The target is a transcriptional regulator from Brevibacillus laterosporus.

Target sequence: MFVCCSYIIRTNVPELEVHMRKLSPRKLQVFKEIKTYTDEMRYSPTVRELCNLTGIKSTSTMHRHLDDLRKMGVLTWDEGRPRTLTISEGWEKYVV

Starting nanobody, numbered sequentially along the chain: EVQLVESGGGLVQAGGSLRLSCVASGITLGGGSHAWYRQPPGNERDWVATILGKSTSYADSVKGRFTVSRDNAKNTLYLQMNSLEPEDTATYYCWDVLREIWGQGTLVTVSS

Co-folded model of the target and the binder:
């Protein structure tokens, strides 16, 4: 079953795969903090709150992580509106 | 064998429209995460849009002009591109996020 991905991917996968690994510990930490916060509070965290929760001091660094999660399809938000971070249905296969 | 094959690229005047297709074979797209990327000449590959289930996301530069969609009956991912600008000139690729499979690309050239 893993063989199907190996069989095909190795000939056509660009360098982006290494960057995206989706398994980055930092991106996983960010995703999990959003999920935990939202489950407990019933509203989404702000970017500043995420920085505090994760220890990431730079909001620009946090935005890069959020963008990577958006590119995977697991996260969306409304630009310019706070507390709109939303985890997409079907996220489980993509965040491990 | 699993493949993603893009088509629909070509030469178009600024302000025009194109619809790109990405046909999957050997796998079912289903409700999984699939994306469009583009590579302008001499530049790195940039994210354009992603669809996962019913959720869609877009790069700021294309929001409001491009629409990603999927037809599961045809096992095909689409990118509808409207109000094209010369800056949209690139090779467009489809990407299966889970399987990490790229298509071979289709060239879009937008003339001014």
């Amino acid at each position: 079953m893993f063989v199907c991905c190996s069989y095909i991917i190795r000939t056509n996968v660009p360098e982006l795969e290494v960057h995206m690994r989706k398994l980055s510990p930092r991106k996983l930490q960010v995703f999990k903090e959003i999920k935990t916060y939202t489950d407990e509070m019933r509203y989404s965290p702000t970017v500043r709150e995420l920085c505090n929760l994760t220890g990431i001091k730079s909001t620009s660094t946090m935005h890069r992580h959020l963008d990577d999660l958006r590119k995977m399809g697991v996260l969306t938000w409304d630009e310019g509106r706070p507390r709109t971070l939303t985890i997409s249905e079907g996220w489980e296969k993509y965040v491990v | 064998e699993v493949q993603l094959v893009e088509s629909g690229g070509g030469l178009v005047q600024a302000g025009g429209s194109l619809r790109l297709s990405c046909v999957a074979s050997g796998i079912t797209l289903g409700g999984g995460s699939h994306a469009w990327y583009r590579q302008p000449p001499g530049n790195e590959r940039d994210w354009v849009a992603t669809i996962l289930g019913k959720s869609t996301s877009y790069a700021d530069s294309v929001k409001g002009r491009f629409t990603v969609s999927r037809d599961n009956a045809k096992n095909t991912l689409y990118l509808q591109m409207n109000s094209l600008e010369p800056e949209d000139t690139a090779t467009y690729y489809c990407w299966d996020v889970l399987r990490e499979i790229w298509g071979q690309g289709t060239l879009v050239t937008v003339s001014s």

All structures and binding effects described here are computed, not measured.

## Mutant 1: positions 52 and 99

Changing the nanobody's leucine 52 to isoleucine and arginine 99 to lysine makes predicted binding much weaker. Leu52, in CDR2, lies against the target's Gly73 and Val74, while Arg99 in CDR3 has no lasting contact. The mutant cannot be placed reliably. Isoleucine branches closer to the backbone and may fit that surface poorly.

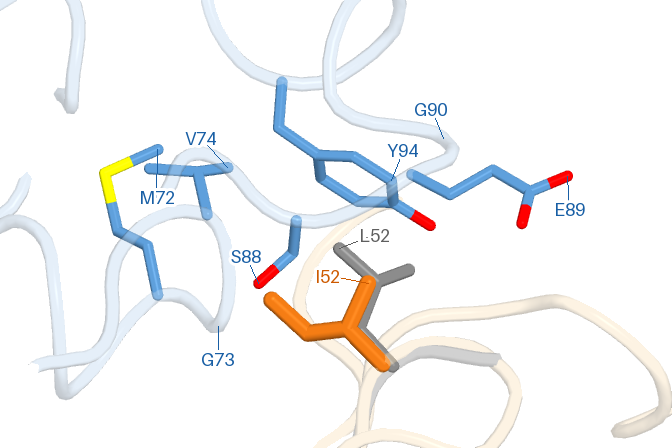
Leucine 52 to isoleucine, overlaid on the earlier pose near Gly73 and Val74, with the old side chain gray, the new one orange and target residues blue. Dashes in these pictures mark polar contacts in a single prediction; only those that persist from model to model count as bonds in the text.

## Mutant 2: positions 31 and 57

With glycine 31 to aspartate and serine 57 to threonine, the modelled interface improves. Ser57 in CDR2 rests against the target's Arg70. Threonine keeps that contact, hydrogen-bonds to the Arg70 backbone and reaches Thr76. The pose shifts, bringing Leu52 against the target's Gly90. Position 31 in CDR1 makes no consistent contact either way, so threonine is the more visible explanation, though an unproven one. Both substitutions carry forward.

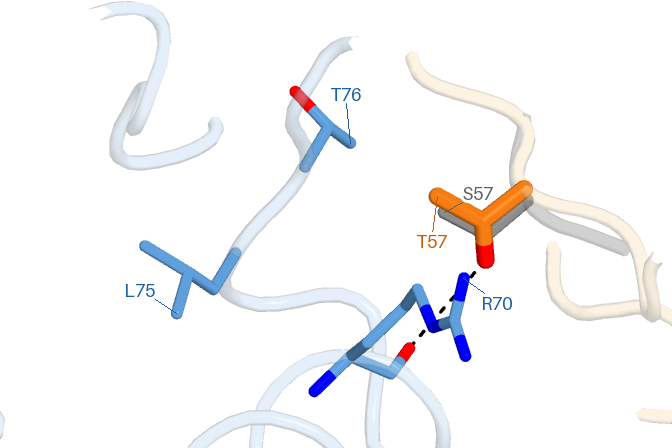
Serine 57 to threonine beside the target's Arg70 and Thr76.

## Mutant 3: positions 52 and 97

Leucine 52 to arginine with valine 97 to arginine is far inferior by the score to the best design so far. Leu52 covers the target's Gly73, Val74, Gly90 and Tyr94, and Val97 in CDR3 meets Met72 and Tyr94. No dependable pose emerges, plausibly because long, charged side chains suit this largely nonpolar patch badly.

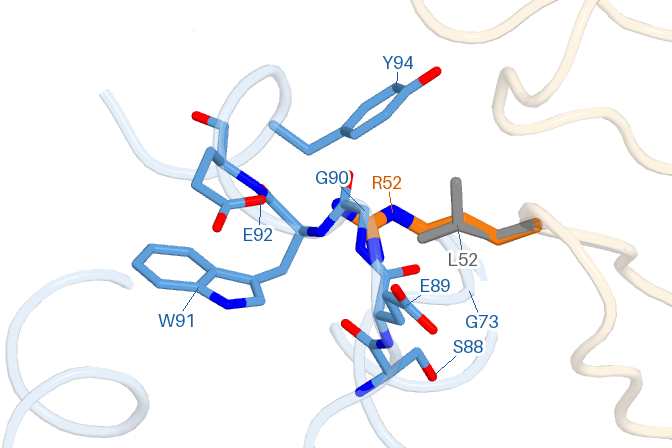
Leucine 52 to arginine, overlaid on the earlier pose near the target's Gly73, Gly90 and Tyr94.

## Mutant 4: positions 32 and 100

The modelled interaction gets much weaker with glycine 32 to tyrosine and glutamate 100 to glycine. In CDR1, Gly32 only grazes the target's Tyr94, whereas tyrosine leans on Lys93. In CDR3, glycine gives up the salt bridge from Glu100 to the target's Arg21, and Leu52 also loses Gly90. The new ring contact probably cannot repay these losses.

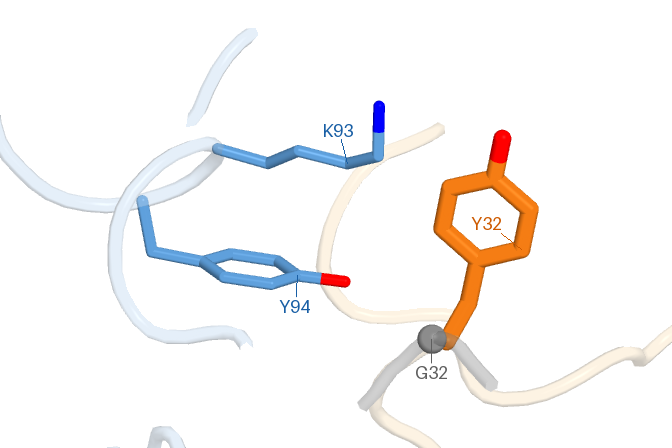
Glycine 32 to tyrosine near the target's Lys93 and Tyr94.

## Mutant 5: positions 55 and 101

Serine 55 to threonine and isoleucine 101 to leucine leave predicted binding about the same. In CDR2, a hydrogen bond from Ser55 to the target's Ser88 gives way to simple contact, suggesting the bond is dispensable. Position 101 in CDR3 has no stable contact with either residue. Neither substitution is kept.

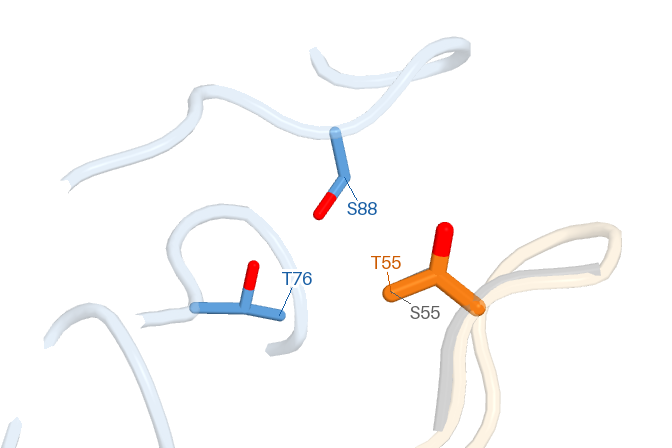
Serine 55 to threonine, overlaid on the new pose near the target's Thr76 and Ser88.

## Mutant 6: positions 50 and 57

After threonine 50 to isoleucine and threonine 57 to tyrosine, the modelled interface deteriorates sharply. These CDR2 threonines hydrogen-bond to the target's backbone, Thr50 at Lys71 and Thr57 at Arg70. Isoleucine has no hydroxyl, and tyrosine holds its own much farther out. That may be why the mutant finds no convincing pose.

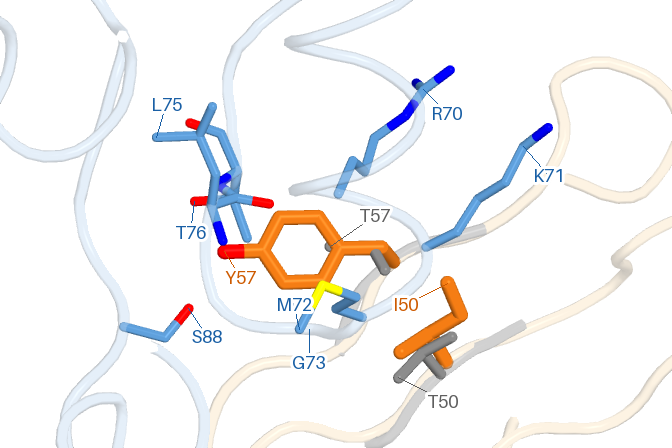
Threonine 50 to isoleucine and threonine 57 to tyrosine, overlaid on the earlier pose near the target's Arg70, Lys71 and Gly73.

## Mutant 7: positions 33 and 98

Serine 33 to valine plus leucine 98 to tyrosine gives much weaker predicted binding. Ser33 in CDR1 hydrogen-bonds to the target's Met72 backbone and, through its own backbone, to Tyr94. Leu98 in CDR3 nestles against the target's Met20 and Tyr94. The mutant's placement is uncertain, and either the missing serine hydroxyl or the bulky ring could be responsible.

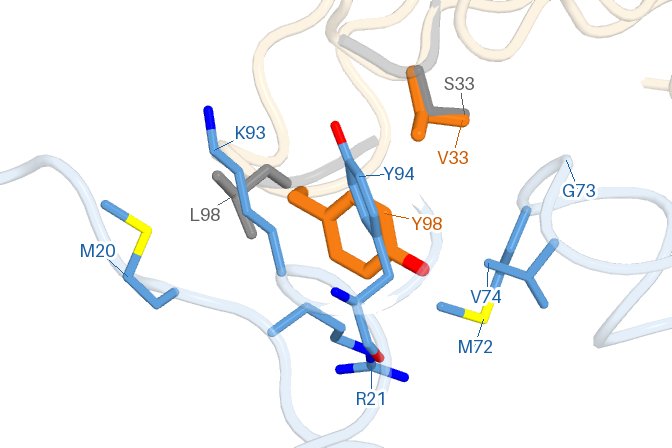
Serine 33 to valine and leucine 98 to tyrosine, overlaid on the earlier pose near the target's Met20, Met72 and Tyr94.

## Mutant 8: positions 52 and 99

Leucine 52 to phenylalanine with arginine 99 to asparagine is inferior by the score. The ring reaches the target's Ser88 and Trp91 but leaves Gly73 and Val74. Arg99 lies against the target's Val18, whereas asparagine only brushes His19. The pose shifts, and the nanobody's Ser33 and Val97 both lose Tyr94. A larger side chain may thus gain contacts at its neighbours' expense.

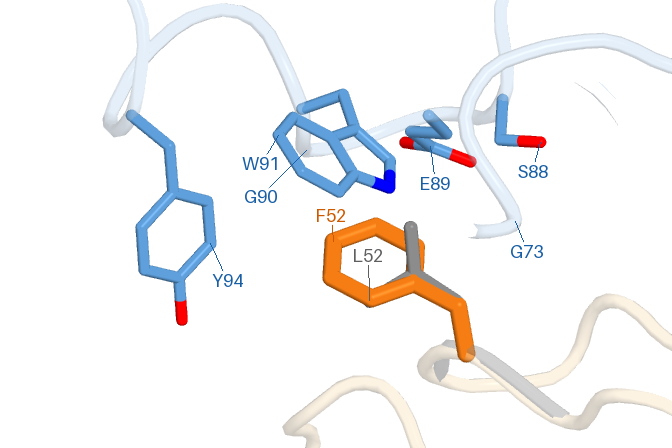
Leucine 52 to phenylalanine, overlaid on the new pose near the target's Ser88, Gly90, Trp91 and Tyr94.

## Mutant 9: positions 32 and 57

Predicted binding is stronger with glycine 32 to aspartate and threonine 57 to serine. Where glycine hardly meets the target, Asp32 forms a salt bridge with its Lys93. Ser57 still touches the target's Arg70 but gives up the backbone hydrogen bond and the Thr76 contact. The new charge pair likely outweighs that loss, and this becomes the best design so far.

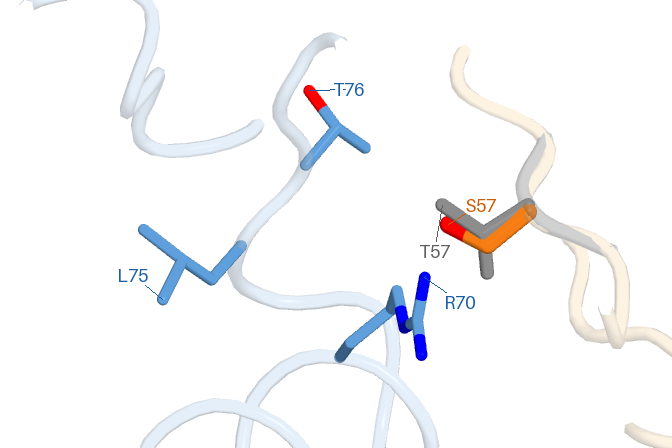
Threonine 57 to serine beside the target's Arg70 and Thr76.

## Mutant 10: positions 52 and 98

Leucine 52 to asparagine and leucine 98 to threonine make the modelled interaction far weaker. Asn52 hydrogen-bonds to the target's Gly73 backbone but loses Val74, Gly90 and Tyr94. Thr98 hydrogen-bonds to the target's Tyr94 and keeps Met20, but loses Val18 and Lys93. Thr50 also slips off Gly73. New hydrogen bonds seem a poor trade for broad hydrophobic contact here.

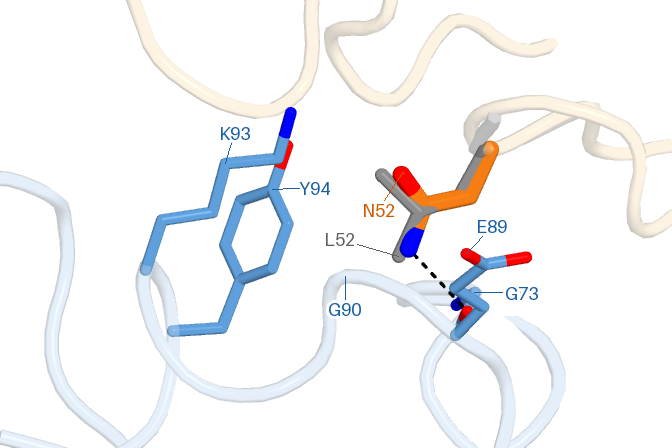
Leucine 52 to asparagine, overlaid on the new pose near the target's Gly73, Gly90 and Tyr94.

## Mutant 11: positions 32 and 100

The modelled interface deteriorates greatly with aspartate 32 to tyrosine and glutamate 100 to aspartate. Tyr32 touches the target's Lys93 but cannot pair with its charge. Asp100, one carbon shorter than glutamate, loses the target's Arg21 and merely skims His19. The pose shifts, moving the nanobody's Trp95 onto Arg21 and Thr50 off Gly73. The lost salt bridges are the likeliest cause.

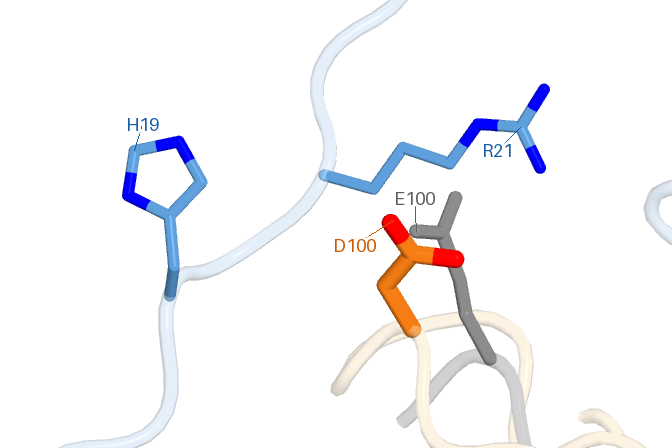
Glutamate 100 to aspartate near the target's His19 and Arg21.

## Mutant 12: positions 55 and 97

Serine 55 to tyrosine together with valine 97 to tyrosine is far inferior by the score. Tyr55 extends a faint contact with the target's Ser88 into fuller contact with Ser88 and Glu89. Tyr97 keeps the target's Met72 and hydrogen-bonds to the Lys71 backbone, but loses Tyr94, while Thr50 loses Gly73. The rings may disturb the close fit that smaller residues allow.

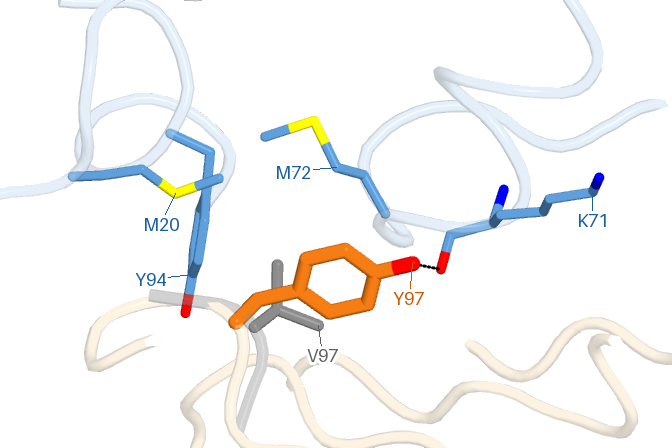
Valine 97 to tyrosine, overlaid on the new pose near the target's Lys71, Met72 and Tyr94.

## Mutant 13: positions 32 and 55

With aspartate 32 to glutamate and serine 55 to alanine, the modelled interaction is essentially unchanged. Glu32 preserves the salt bridge to the target's Lys93, so charge appears to matter more than length here. Ala55, like serine, makes only glancing contact around the target's Ser88. The best design so far stays as it is.

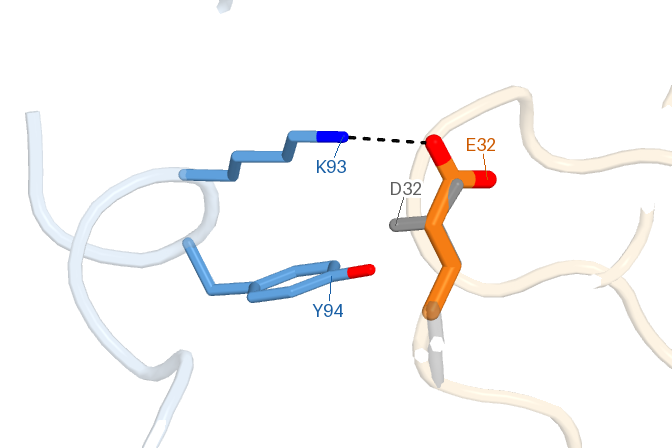
Aspartate 32 to glutamate, overlaid on the new pose near the target's Lys93 and Tyr94.

## Mutant 14: positions 57 and 98

Serine 57 to arginine and leucine 98 to arginine weaken predicted binding drastically. Ser57 adjoins the target's Arg70, and Leu98 sits among its Val18, Met20, Lys93 and Tyr94. No trustworthy pose results. Both arginines would bring positive charge near positive target residues, and Arg98 would also replace a hydrophobic contact.

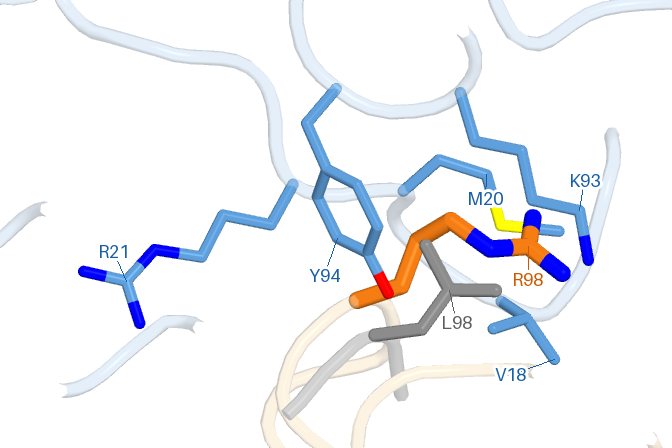
Leucine 98 to arginine near the target's Val18, Met20, Lys93 and Tyr94.

## Mutant 15: positions 33 and 50

Serine 33 to isoleucine with threonine 50 to methionine makes the modelled interaction much weaker. The hydrogen bonds to the target's Met72 and Lys71 backbone disappear, and the nanobody adopts a different pose. Ile33 now meets the target's Leu28, Lys32 and Val95, and Met50 its Trp91, Glu92 and Val96. The original hydroxyls may help fix the nanobody's orientation.

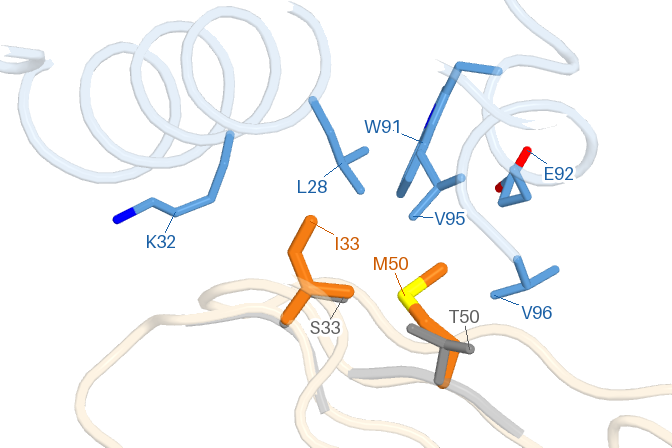
Serine 33 to isoleucine and threonine 50 to methionine, overlaid on the new pose near the target's Leu28, Lys32, Trp91 and Val96.

## Mutant 16: positions 32 and 55

Predicted binding is far weaker after aspartate 32 to serine and serine 55 to lysine. Ser32 loses the salt bridge to the target's Lys93 and scarcely reaches Tyr94. Lys55 rests on the target's Ser88 without forming a charge pair. This fits a need for an acid at 32, although the lysine may share the blame.

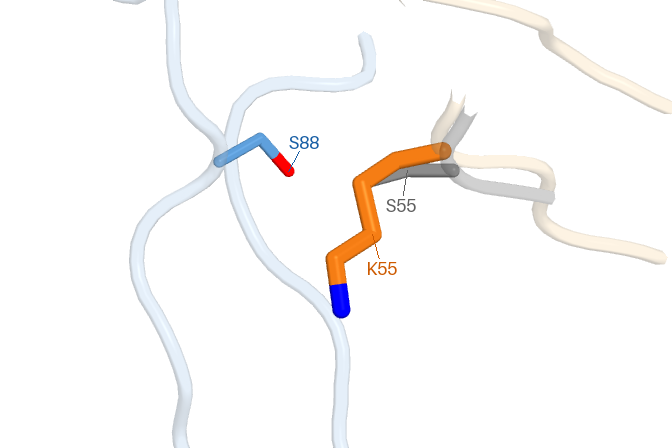
Serine 55 to lysine beside the target's Ser88.

## Mutant 17: positions 50 and 58

With threonine 50 to glutamine and tyrosine 58 to phenylalanine, the modelled interface deteriorates severely. Yet Gln50 keeps the hydrogen bond to the target's Lys71 backbone and adds contact with Met72. Position 58 in CDR2 grazes the target's Arg70 as before, and Leu52 gains Ser88. The contacts do not explain this result.

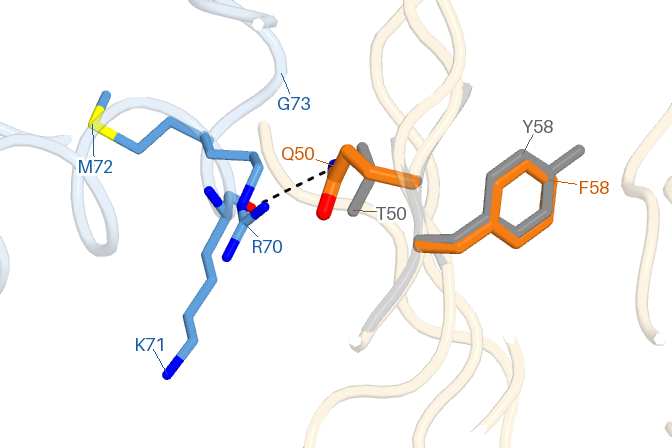
Threonine 50 to glutamine and tyrosine 58 to phenylalanine, overlaid on the new pose near the target's Arg70, Lys71 and Met72.

## Mutant 18: positions 57 and 95

Serine 57 to aspartate plus tryptophan 95 to glycine is inferior by the score. Asp57 gains a salt bridge with the target's Arg70 and contact with Thr76, while position 95 in CDR3 loses a slight contact with the target's Arg21. The pose shifts. Tryptophan may support the loop's shape, so its removal could mask a useful aspartate.

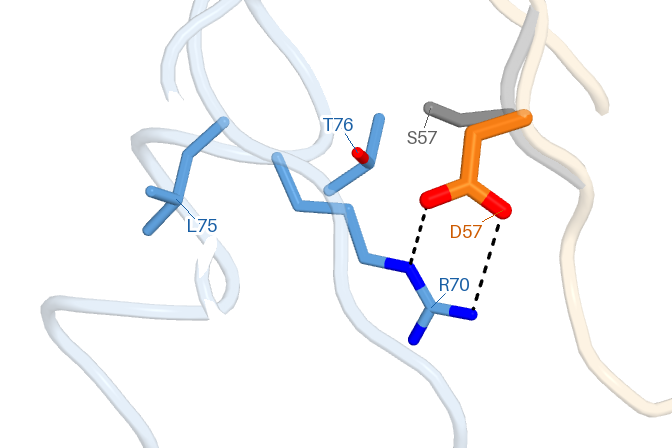
Serine 57 to aspartate, overlaid on the new pose near the target's Arg70 and Thr76.

## What the target wants

The best design overall is mutant 9, with a confidently modelled interface and far stronger predicted binding than the start. It differs only by glycine 31 to aspartate and glycine 32 to aspartate.

Final sequence: EVQLVESGGGLVQAGGSLRLSCVASGITLGDDSHAWYRQPPGNERDWVATILGKSTSYADSVKGRFTVSRDNAKNTLYLQMNSLEPEDTATYYCWDVLREIWGQGTLVTVSS

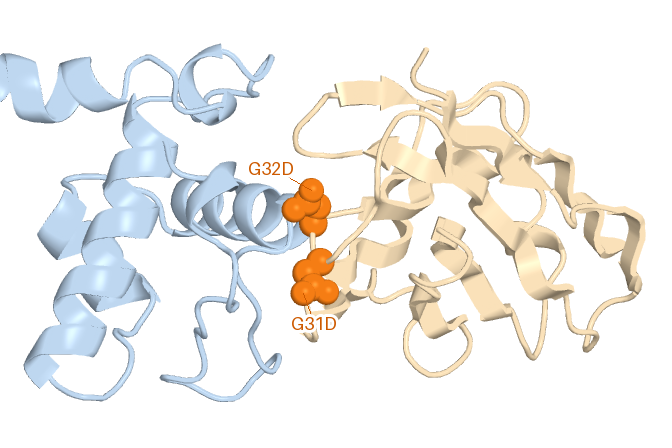
The final complex, with the target pale blue, the nanobody pale orange and the side chains that differ from the start as orange spheres.

Because substitutions came in pairs, preferences at single positions are inferences. The predictions favor medium-sized hydrophobic residues around the target's Tyr94: Leu52 toward Gly73 and Val74, Val97 toward Met72, and Leu98 toward Val18 and Met20. They also favor small hydroxyl residues, Ser33 and Thr50, bonded to the target's backbone at Met72 and Lys71. The nanobody's framework Trp47 lies against the target's Arg70 and Lys71, but is never varied.

Acids are favored opposite the target's positive charges: aspartate or glutamate at 32 for Lys93, and glutamate at 100 for Arg21. Serine or threonine suits position 57, and 55 tolerates serine, threonine or alanine.

The predictions argue against aromatic or positively charged replacements at 52, 55, 57, 97 and 98, against hydrophobic ones at 33 and 50, and against trading the central leucines or the salt bridges for other contacts.